# Fitting a helical minibinder to a hemerythrin-like domain

A helical protein surface that mixes greasy and charged side chains poses two chemical problems at once. A binder has to cover the nonpolar parts closely, and it has to compensate any charged group that it deprives of water. Here the surface belonged to a bacterial hemerythrin-like domain-containing protein, and the binder was a 64-residue miniprotein.

Target sequence: MDIIKWRETYETGVQTMDTQHKRLIHLINQMYTILRDKQSLEAVGNVLAEMTEYAERHFHDEEELLRSYEYPDISEQQASHLGYWQKIEALSDKRKADELAAAQDIYAFLRRWWIEHITNEDKRYGPFLKDKGLT

Starting binder sequence: MSEEEEEEEEYRARAFPGPLAVYFRILMTFTGEDSDEVERKLAEFREKKEKKYEARRRRRAASQ

Backbone model:
């Protein structure tokens, strides 16, 4: 598996959200590098903690933006964000079993979840917001 | 705030502890820090969010 390269197909057209998505992908790529180079579990924990803080801010900003423009599918976005927290908590709760396996499972989930969320859900709000005058 | 938005916020508050619980779980699982140090980092995380929330509220009030 390799780092995620940014693609134009990931762009929602909302510059603030696209910037935040690029940061999240960068953090996923940092986790890849940590695992590939067999760095410490502490390094894994530090990058995951940073991702958790940033994702919380990103979901907040995204939901606030969508709410302010009365996006009709905001409940679907909120449900996806709740599912993200639930899955990360479950994968992180593999303490005692195998921390490295947990880290690898979390990385695989993060890579899949963020790409699918961006391309399948977040791109749908771009056209809506443009129609409301956001650039 | 719409009735739908209020319902979603209540659901989140009651059904799931949120990113703070995830942050705590990650620190306990991976960083090897003792529980006192983890609790201190959680307190800093809460304080940082509180400061951002207060600043955002002030800017919004000033612009209204």
């Amino acid at each position: 598996m390799d780092i995620i390269k940014w693609r134009e197909t990931y762009e929602t057209g909302v510059q603030t959200m696209d910037t935040q998505h690029k940061r999240l992908i960068h953090l996923i790529n940092q986790m890849y590098t940590i695992l590939r180079d067999k760095q410490s579990l502490e390094a894994v924990g530090n990058v995951l903690a940073e991702m958790t803080e940033y994702a919380e801010r990103h979901f907040h900003d995204e939901e606030e933006l969508l709410r302010s423009y009365e996006y009709p599918d905001i409940s679907e976005q909120q449900a996806s964000h709740l599912g993200y927290w639930q899955k990360i908590e479950a994968l992180s709760d593999k303490r005692k079993a195998d921390e490295l396996a947990a880290a690898q499972d979390i990385y695989a989930f993060l890579r899949r979840w963020w790409i699918e969320h961006i391309t399948n859900e977040d791109k749908r709000y771009g056209p809506f917001l443009k129609d409301k005058g956001l650039t | 705030m719409s009735e739908e938005e209020e319902e979603e916020e209540e659901y989140r508050a009651r059904a799931f502890p949120g990113p703070l619980a995830v942050y705590f779980r990650i620190l306990m699982t991976f960083t090897g820090e003792d529980s006192d140090e983890v609790e201190r980092k959680l307190a800093e995380f809460r304080e940082k969010k509180e400061k951002k929330y207060e600043a955002r509220r002030r800017r919004r009030a000033a612009s209204q």

All structures and binding outcomes below were computed, and none was measured. In the starting model, the binder's first helix lay along a largely nonpolar stretch of the target, from Leu41 to Thr52 and across to Trp85 and Ile88. Its second helix faced charged target residues, including Glu53, Glu56, Asp61 and Glu64. Each step edited the baseline, meaning the best design up to that point, and was compared with it.

## 1. Ile26 to His

Given Ile26 to His, the model expected diminished binding. In the binder's first helix, Ile26 had rested against target Gly45, Leu48 and Ala49, whereas the variant could not be placed reliably. A flat, polar imidazole probably suited that nonpolar patch poorly. The baseline stayed.

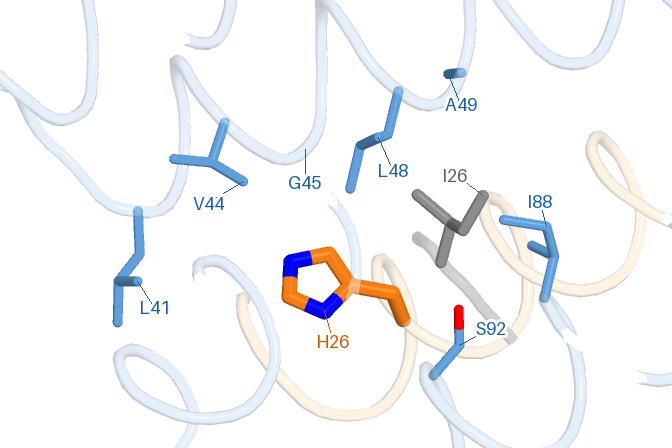
Ile26 to His, overlaid on the earlier pose near target Gly45, Leu48 and Ala49, with the old side chain gray, the new one orange and target residues blue. The close-ups each come from a single predicted structure, whose polar contacts are dashed; the text counts only contacts that most of the models share.

## 2. Arg12 to His, Ile26 to Asn and Phe45 to Tyr

Where Arg12 to His, Ile26 to Asn and Phe45 to Tyr were made, predicted affinity slipped, and the edits were dropped. No dependable complex emerged. Binder Arg12 had lacked a steady partner, while Phe45, in the second helix, had leaned on target Glu53. An amide facing the nonpolar patch at binder position 26 was a plausible cause, though not an isolated one.

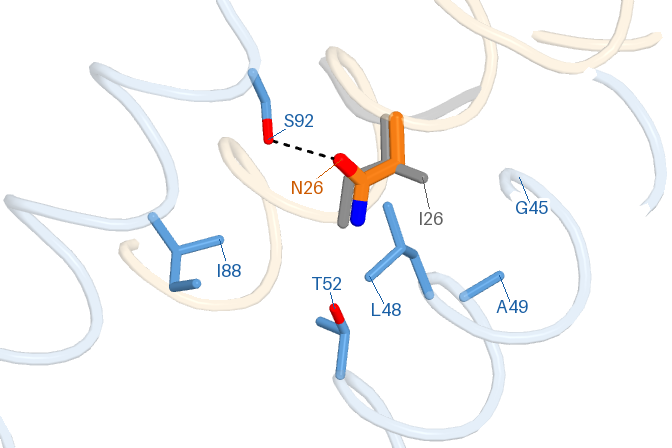
Ile26 to Asn, with target Gly45, Leu48, Ala49 and Thr52.

## 3. Phe30 to Val

The variant carrying Phe30 to Val had lower predicted affinity and was discarded. Late in the binder's first helix, Phe30 had nestled among target Leu41, Val44, Gly45, Leu48, Glu99, Ala103 and Ile106. With valine the pose became uncertain. Valine is nonpolar too, but was probably too short to fill this pocket.

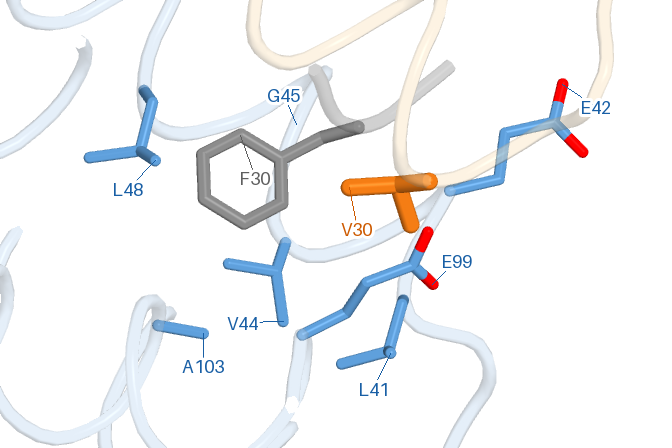
Phe30 to Val, with target Leu41, Val44, Leu48 and Ala103.

## 4. Pro19 to Ser and Leu27 to Trp

The binder with Pro19 to Ser and Leu27 to Trp underperformed the baseline in prediction and was set aside. Binder Pro19 had lain against target Glu56 and Trp85, and Leu27 had only grazed target Ala49. Either a partly buried hydroxyl or a crowding indole could have hurt, but without a trustworthy pose the two could not be separated.

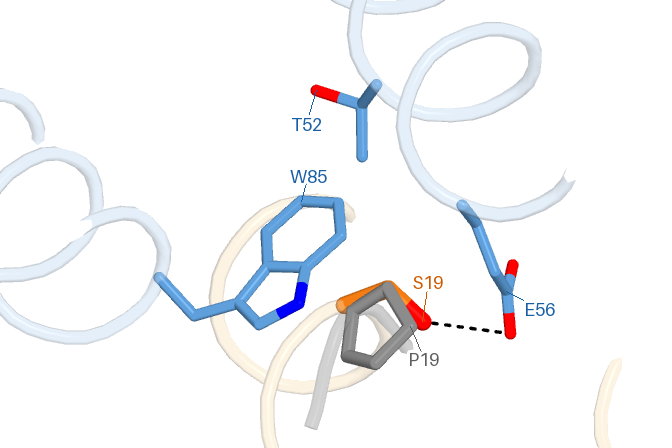
Pro19 to Ser, with target Thr52, Glu56 and Trp85.

## 5. Glu8 to Gln and Arg12 to Tyr

Given Glu8 to Gln and Arg12 to Tyr, the model expected essentially unaltered binding, so the baseline stayed. Neither of these first-helix positions held a steady contact before or after, which probably explained the tolerance. Elsewhere, binder Arg56 lost its salt bridge to target Glu64 at no evident cost.

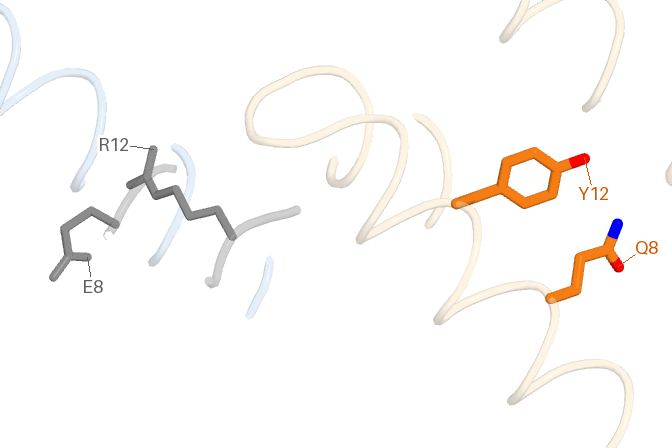
Glu8 to Gln and Arg12 to Tyr, with the old binder overlaid on the new pose and no target residue near enough to draw.

## 6. Phe30 to Arg and Phe45 to His

Where Phe30 to Arg and Phe45 to His were made, modelled affinity fell, and neither edit was kept. The variant found no convincing placement. Arginine offered a charge to the mostly greasy pocket that had held the binder's Phe30 ring, which was likely costly. Changing the ring beside target Glu53 may also have contributed.

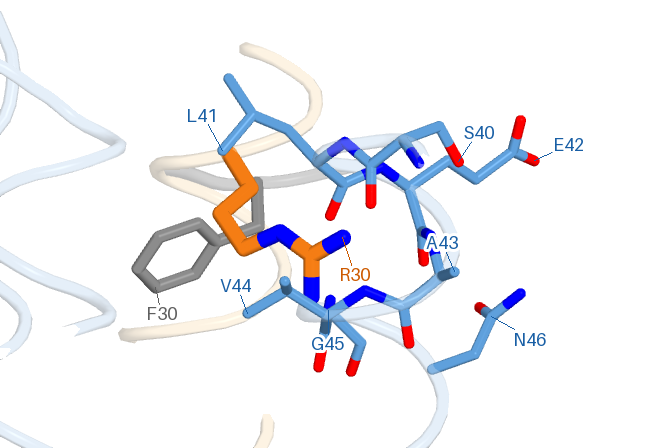
Phe30 to Arg, overlaid on the earlier pose near target Leu41, Glu42, Val44 and Gly45.

## 7. Ile26 to Leu

For the Ile26 to Leu variant, predicted affinity was lower, and isoleucine stayed. Even this isomer left the pose unresolved. Leucine branches one carbon farther from the backbone, so the patch at target Gly45, Leu48 and Ala49 seemed to select for shape as well as nonpolar character.

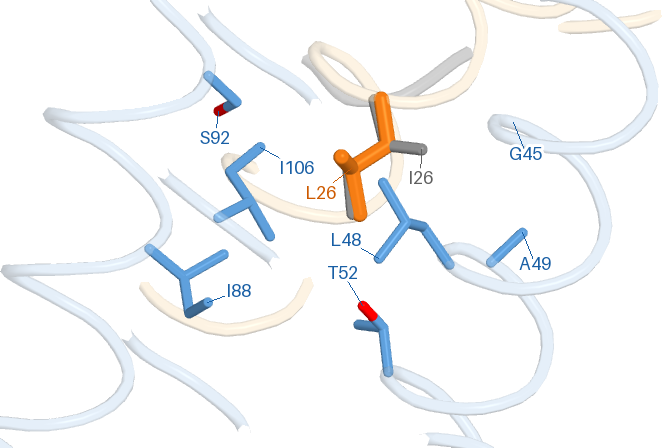
Ile26 to Leu, with target Gly45, Leu48, Ala49 and Ile88.

## 8. Pro19 to Ala and Arg56 to Tyr

The binder with Pro19 to Ala and Arg56 to Tyr was predicted to outbind the baseline by a wide margin, and replaced it. Binder Ala19 kept proline's contacts with target Glu56 and Trp85. In the second helix, Tyr56 lay against target Glu64, replacing arginine's salt bridges to Asp61 and Glu64. Binder Tyr11, Phe16 and Lys49 also made new contacts with target Glu63, Glu56 and His60, respectively.

Alanine restores a backbone hydrogen-bond donor and may have steadied the helix, while tyrosine offers a broad packing face. Neither edit was tried alone, so the credit belonged to the pair.

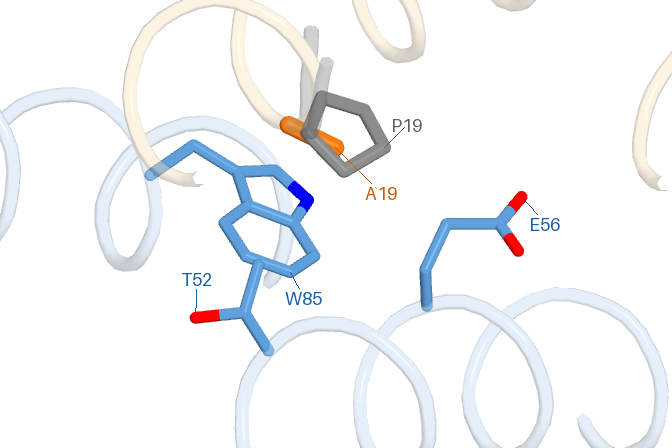
Pro19 to Ala, with target Thr52, Glu56 and Trp85.

## 9. Ile26 to Phe

Given Ile26 to Phe, the model expected greatly diminished binding, and the edit was rejected. No credible pose replaced the isoleucine's fit against target Gly45, Leu48 and Ala49. The ring was probably too bulky for a spot where the helices approached closely, again pointing to shape.

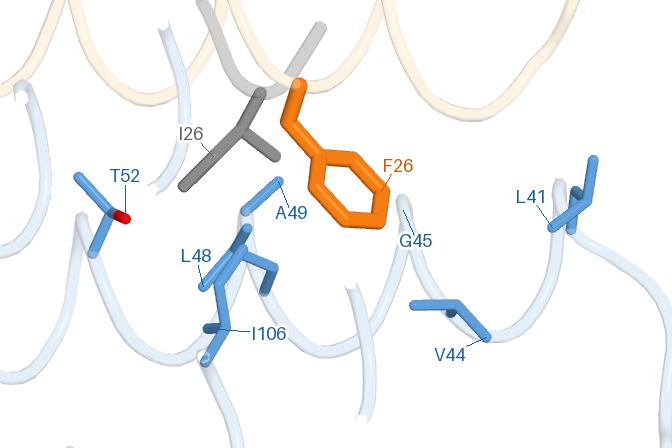
Ile26 to Phe, with target Val44, Gly45, Leu48 and Ala49.

## 10. Thr29 to Met

Where Thr29 to Met was made, predicted affinity climbed, giving a new baseline. Near the end of the binder's first helix, threonine had hydrogen-bonded to the backbone of target Ser92 and touched Lys94. Methionine gave up that bond but spread across target Ser92, Lys94, Glu99 and Ala102, while binder Arg25 gained packing against target Glu89. The longer, flexible side chain apparently covered enough surface to outweigh the lost bond.

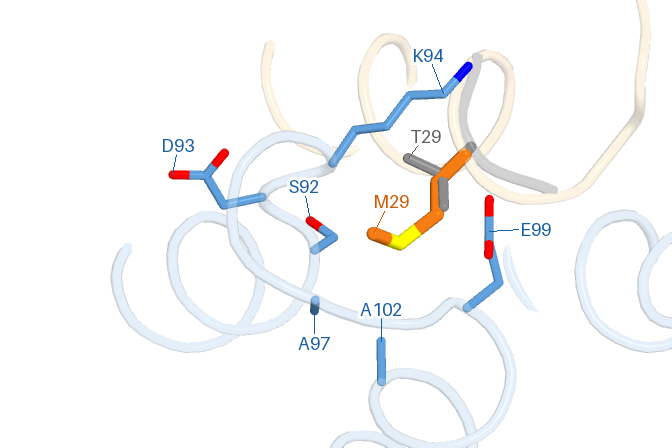
Thr29 to Met, with target Ser92, Lys94, Glu99 and Ala102.

## 11. Arg25 to Leu

The Arg25 to Leu variant had far lower predicted affinity and was not kept. Leucine preserved this first-helix position's packing on target Glu89 and Ser92, but could not form arginine's salt bridges to Glu89 and Asp93. Contacts around binder Glu8 and Tyr11 also rearranged. Leaving those target carboxylates without a positive partner was the likeliest cause.

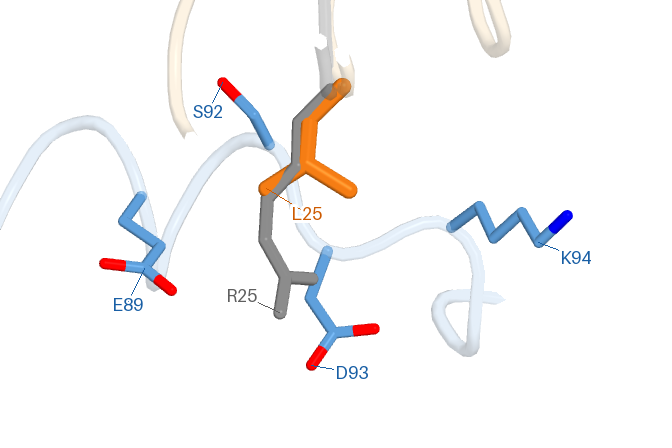
Arg25 to Leu, with target Glu89, Ser92 and Asp93.

## 12. Tyr11 to Lys, Gly18 to Asn and Lys48 to Arg

The binder with Tyr11 to Lys, Gly18 to Asn and Lys48 to Arg was predicted to underperform the baseline, which stayed. Binder Tyr11 had hydrogen-bonded to target Glu56 and packed against His60, whereas lysine held nothing steadily. Nearby binder residues Glu7, Glu8 and Arg14 lost contacts too. Binder Asn18 settled against target Trp85, and Arg48 maintained the salt bridge to target Glu53, so suspicion fell mainly on the missing tyrosine.

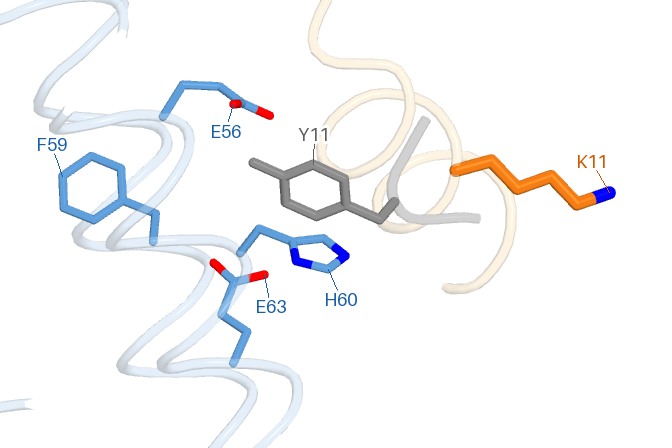
Tyr11 to Lys, with target Glu56, His60 and Glu63.

## 13. Tyr11 to Arg

Given Tyr11 to Arg alone, the model expected diminished binding, and tyrosine was retained. Arginine found no lasting partner. Binder Glu7, Glu8 and Arg14 again let go of target Arg67, His60 and Glu63, respectively, and binder Arg12 came near the like-charged target Arg67. Together with step 12, this suggested that the phenolic ring held this end of the helix in a way that a flexible cation could not.

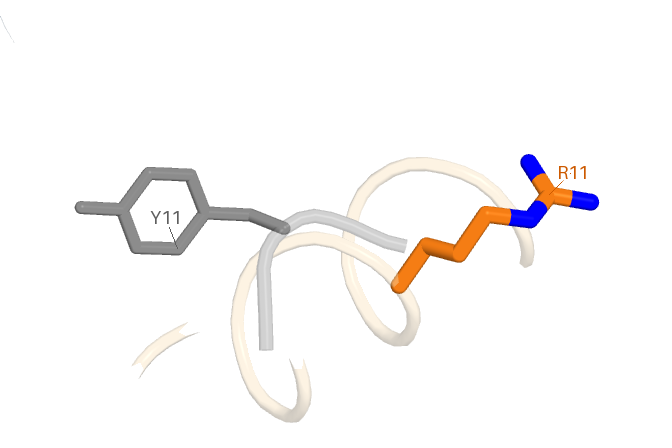
Tyr11 to Arg, with the old binder overlaid on the new pose and no target residue within drawing distance.

## 14. Thr31 to Asn and Lys48 to Asn

Where Thr31 to Asn and Lys48 to Asn were made, predicted affinity dropped steeply, and both were discarded. In the binder's loop, Asn31 still touched target Gly45 and added a hydrogen bond to Asn46. In the second helix, the short, neutral Asn48 barely reached target Glu53, lysine's salt-bridge partner. Binder Glu8 and Tyr11 also lost hydrogen bonds. The missing charge pair was a reasonable explanation, but it was not isolated.

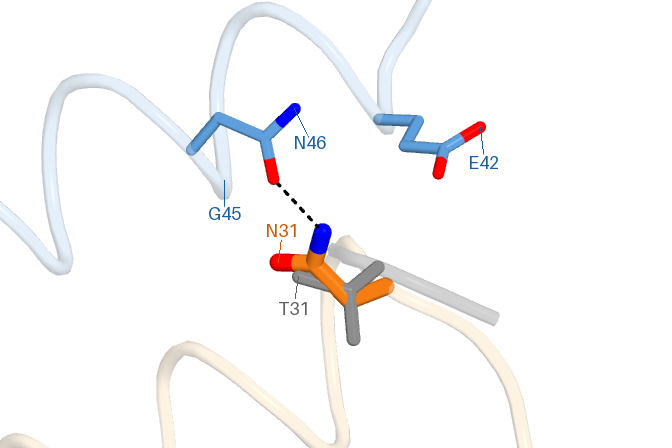
Thr31 to Asn, with target Glu42, Gly45 and Asn46.

## 15. Glu8 to Ile, Ile26 to Arg and Lys52 to Glu

The variant combining Glu8 to Ile, Ile26 to Arg and Lys52 to Glu had much lower predicted affinity and was dropped. It could not be positioned with confidence. Binder Glu8 had hydrogen-bonded to target His60, and binder Lys52 had paired with target Asp61. The edits removed a hydrogen-bonding group, put a charge at the nonpolar patch and reversed another charge beside an acid. Any of these could have contributed.

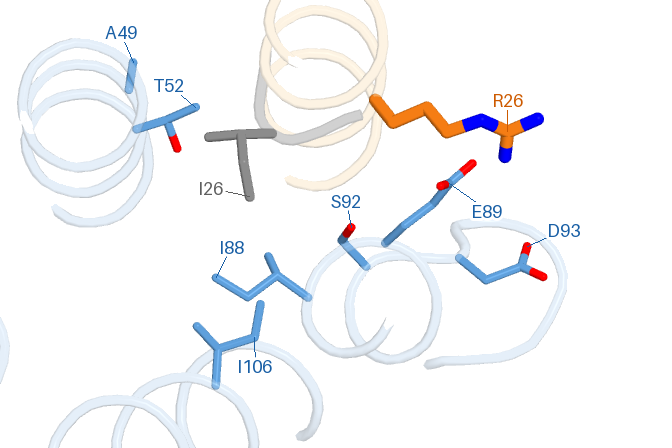
Ile26 to Arg, overlaid on the earlier pose near target Ala49, Thr52, Ile88 and Glu89.

## 16. Glu7 to Ala

The binder with Glu7 to Ala roughly matched the baseline in prediction and was not adopted. Early in the first helix, alanine touched target Arg67 as glutamate had. The carboxylate had formed no salt bridge there, so it probably contributed little.

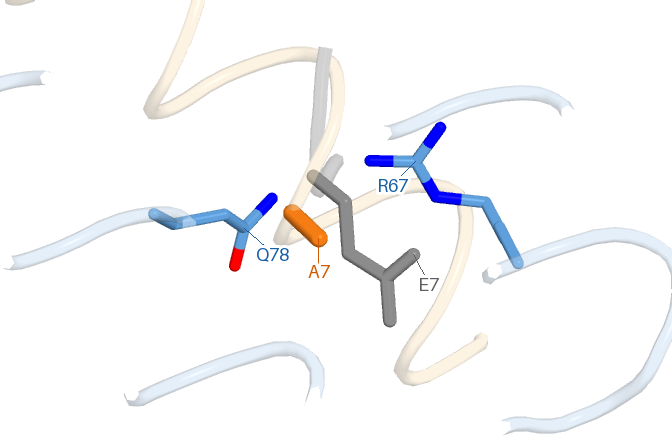
Glu7 to Ala, with the old binder overlaid on the new pose near target Arg67 and Gln78.

## 17. Tyr23 to Phe, Lys49 to Met and Lys52 to Arg

Given Tyr23 to Phe, Lys49 to Met and Lys52 to Arg, the model expected improved binding, and all were carried forward. Binder Phe23 kept its first-helix contacts with target Ala49 and Thr52 and added Glu53. In the second helix, Met49 still lay against target Glu56, but gave up lysine's salt bridge to it and hydrogen bond to His60. Binder Arg52 switched its salt bridge from target Asp61 to Glu56 and packed along Arg57 and His60.

Farther away, binder Glu8 exchanged target His60 for a salt bridge to Arg67, and Tyr11 traded a bond to the backbone of target Glu56 for one to Glu63. Broader packing, with Glu56 still compensated, may explain the gain, though no single edit could be credited.

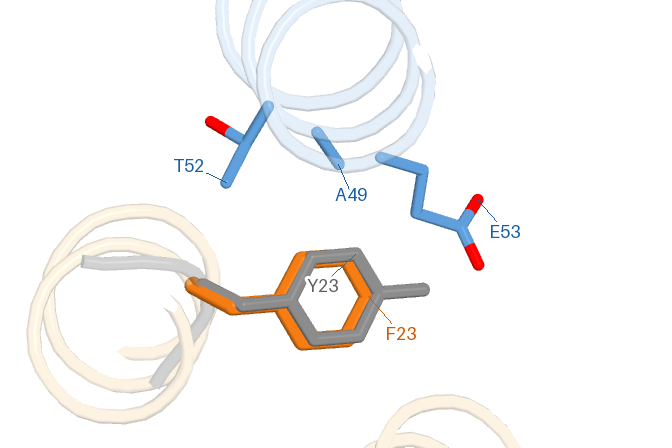
Tyr23 to Phe, with target Ala49, Thr52 and Glu53.

## What the target wants from a binder

The best design overall combined the edits of steps 8, 10 and 17. It had a confidently modelled interface and was predicted to bind far better than the start.

Final binder sequence: MSEEEEEEEEYRARAFPGALAVFFRILMMFTGEDSDEVERKLAEFREKMEKRYEAYRRRRAASQ

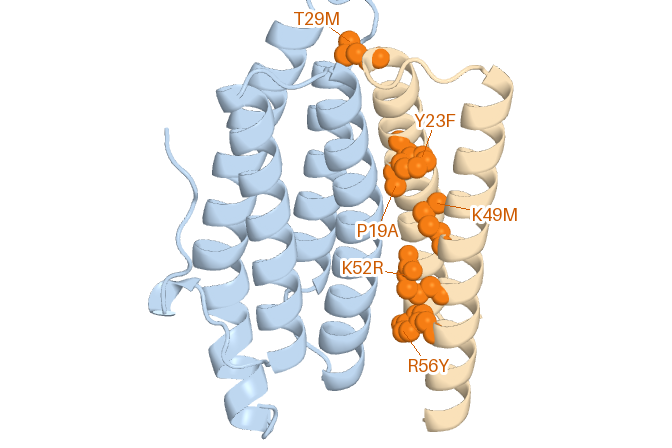
The whole final complex, with the target pale blue, the binder pale orange and side chains that differ from the start as orange spheres.

The predictions favored a closely fitted nonpolar core on the binder's first helix. Ile26 suited the patch at target Gly45, Leu48 and Ala49, and the large Phe30 ring suited the pocket around target Leu41, Val44 and Ile106. Binder Met29 extended this packing toward target Ala102. Binder Val22, never varied, lay between target Thr52, Trp85 and Ile88.

Around that core, the models favored binder Arg25 opposite target Glu89 and Asp93, and Tyr11, rather than a cation, near target Glu63. With less certainty, they favored a positive side chain at binder position 48, facing target Glu53. Binder Ala19 with Tyr56, and Phe23 with Met49 and Arg52, were supported only as groups. Binder positions 7, 8 and 12 tolerated some change.

The predictions argued against reshaping binder Ile26, shrinking Phe30, bringing polar or charged groups into the core, and removing the positive charge of Arg25.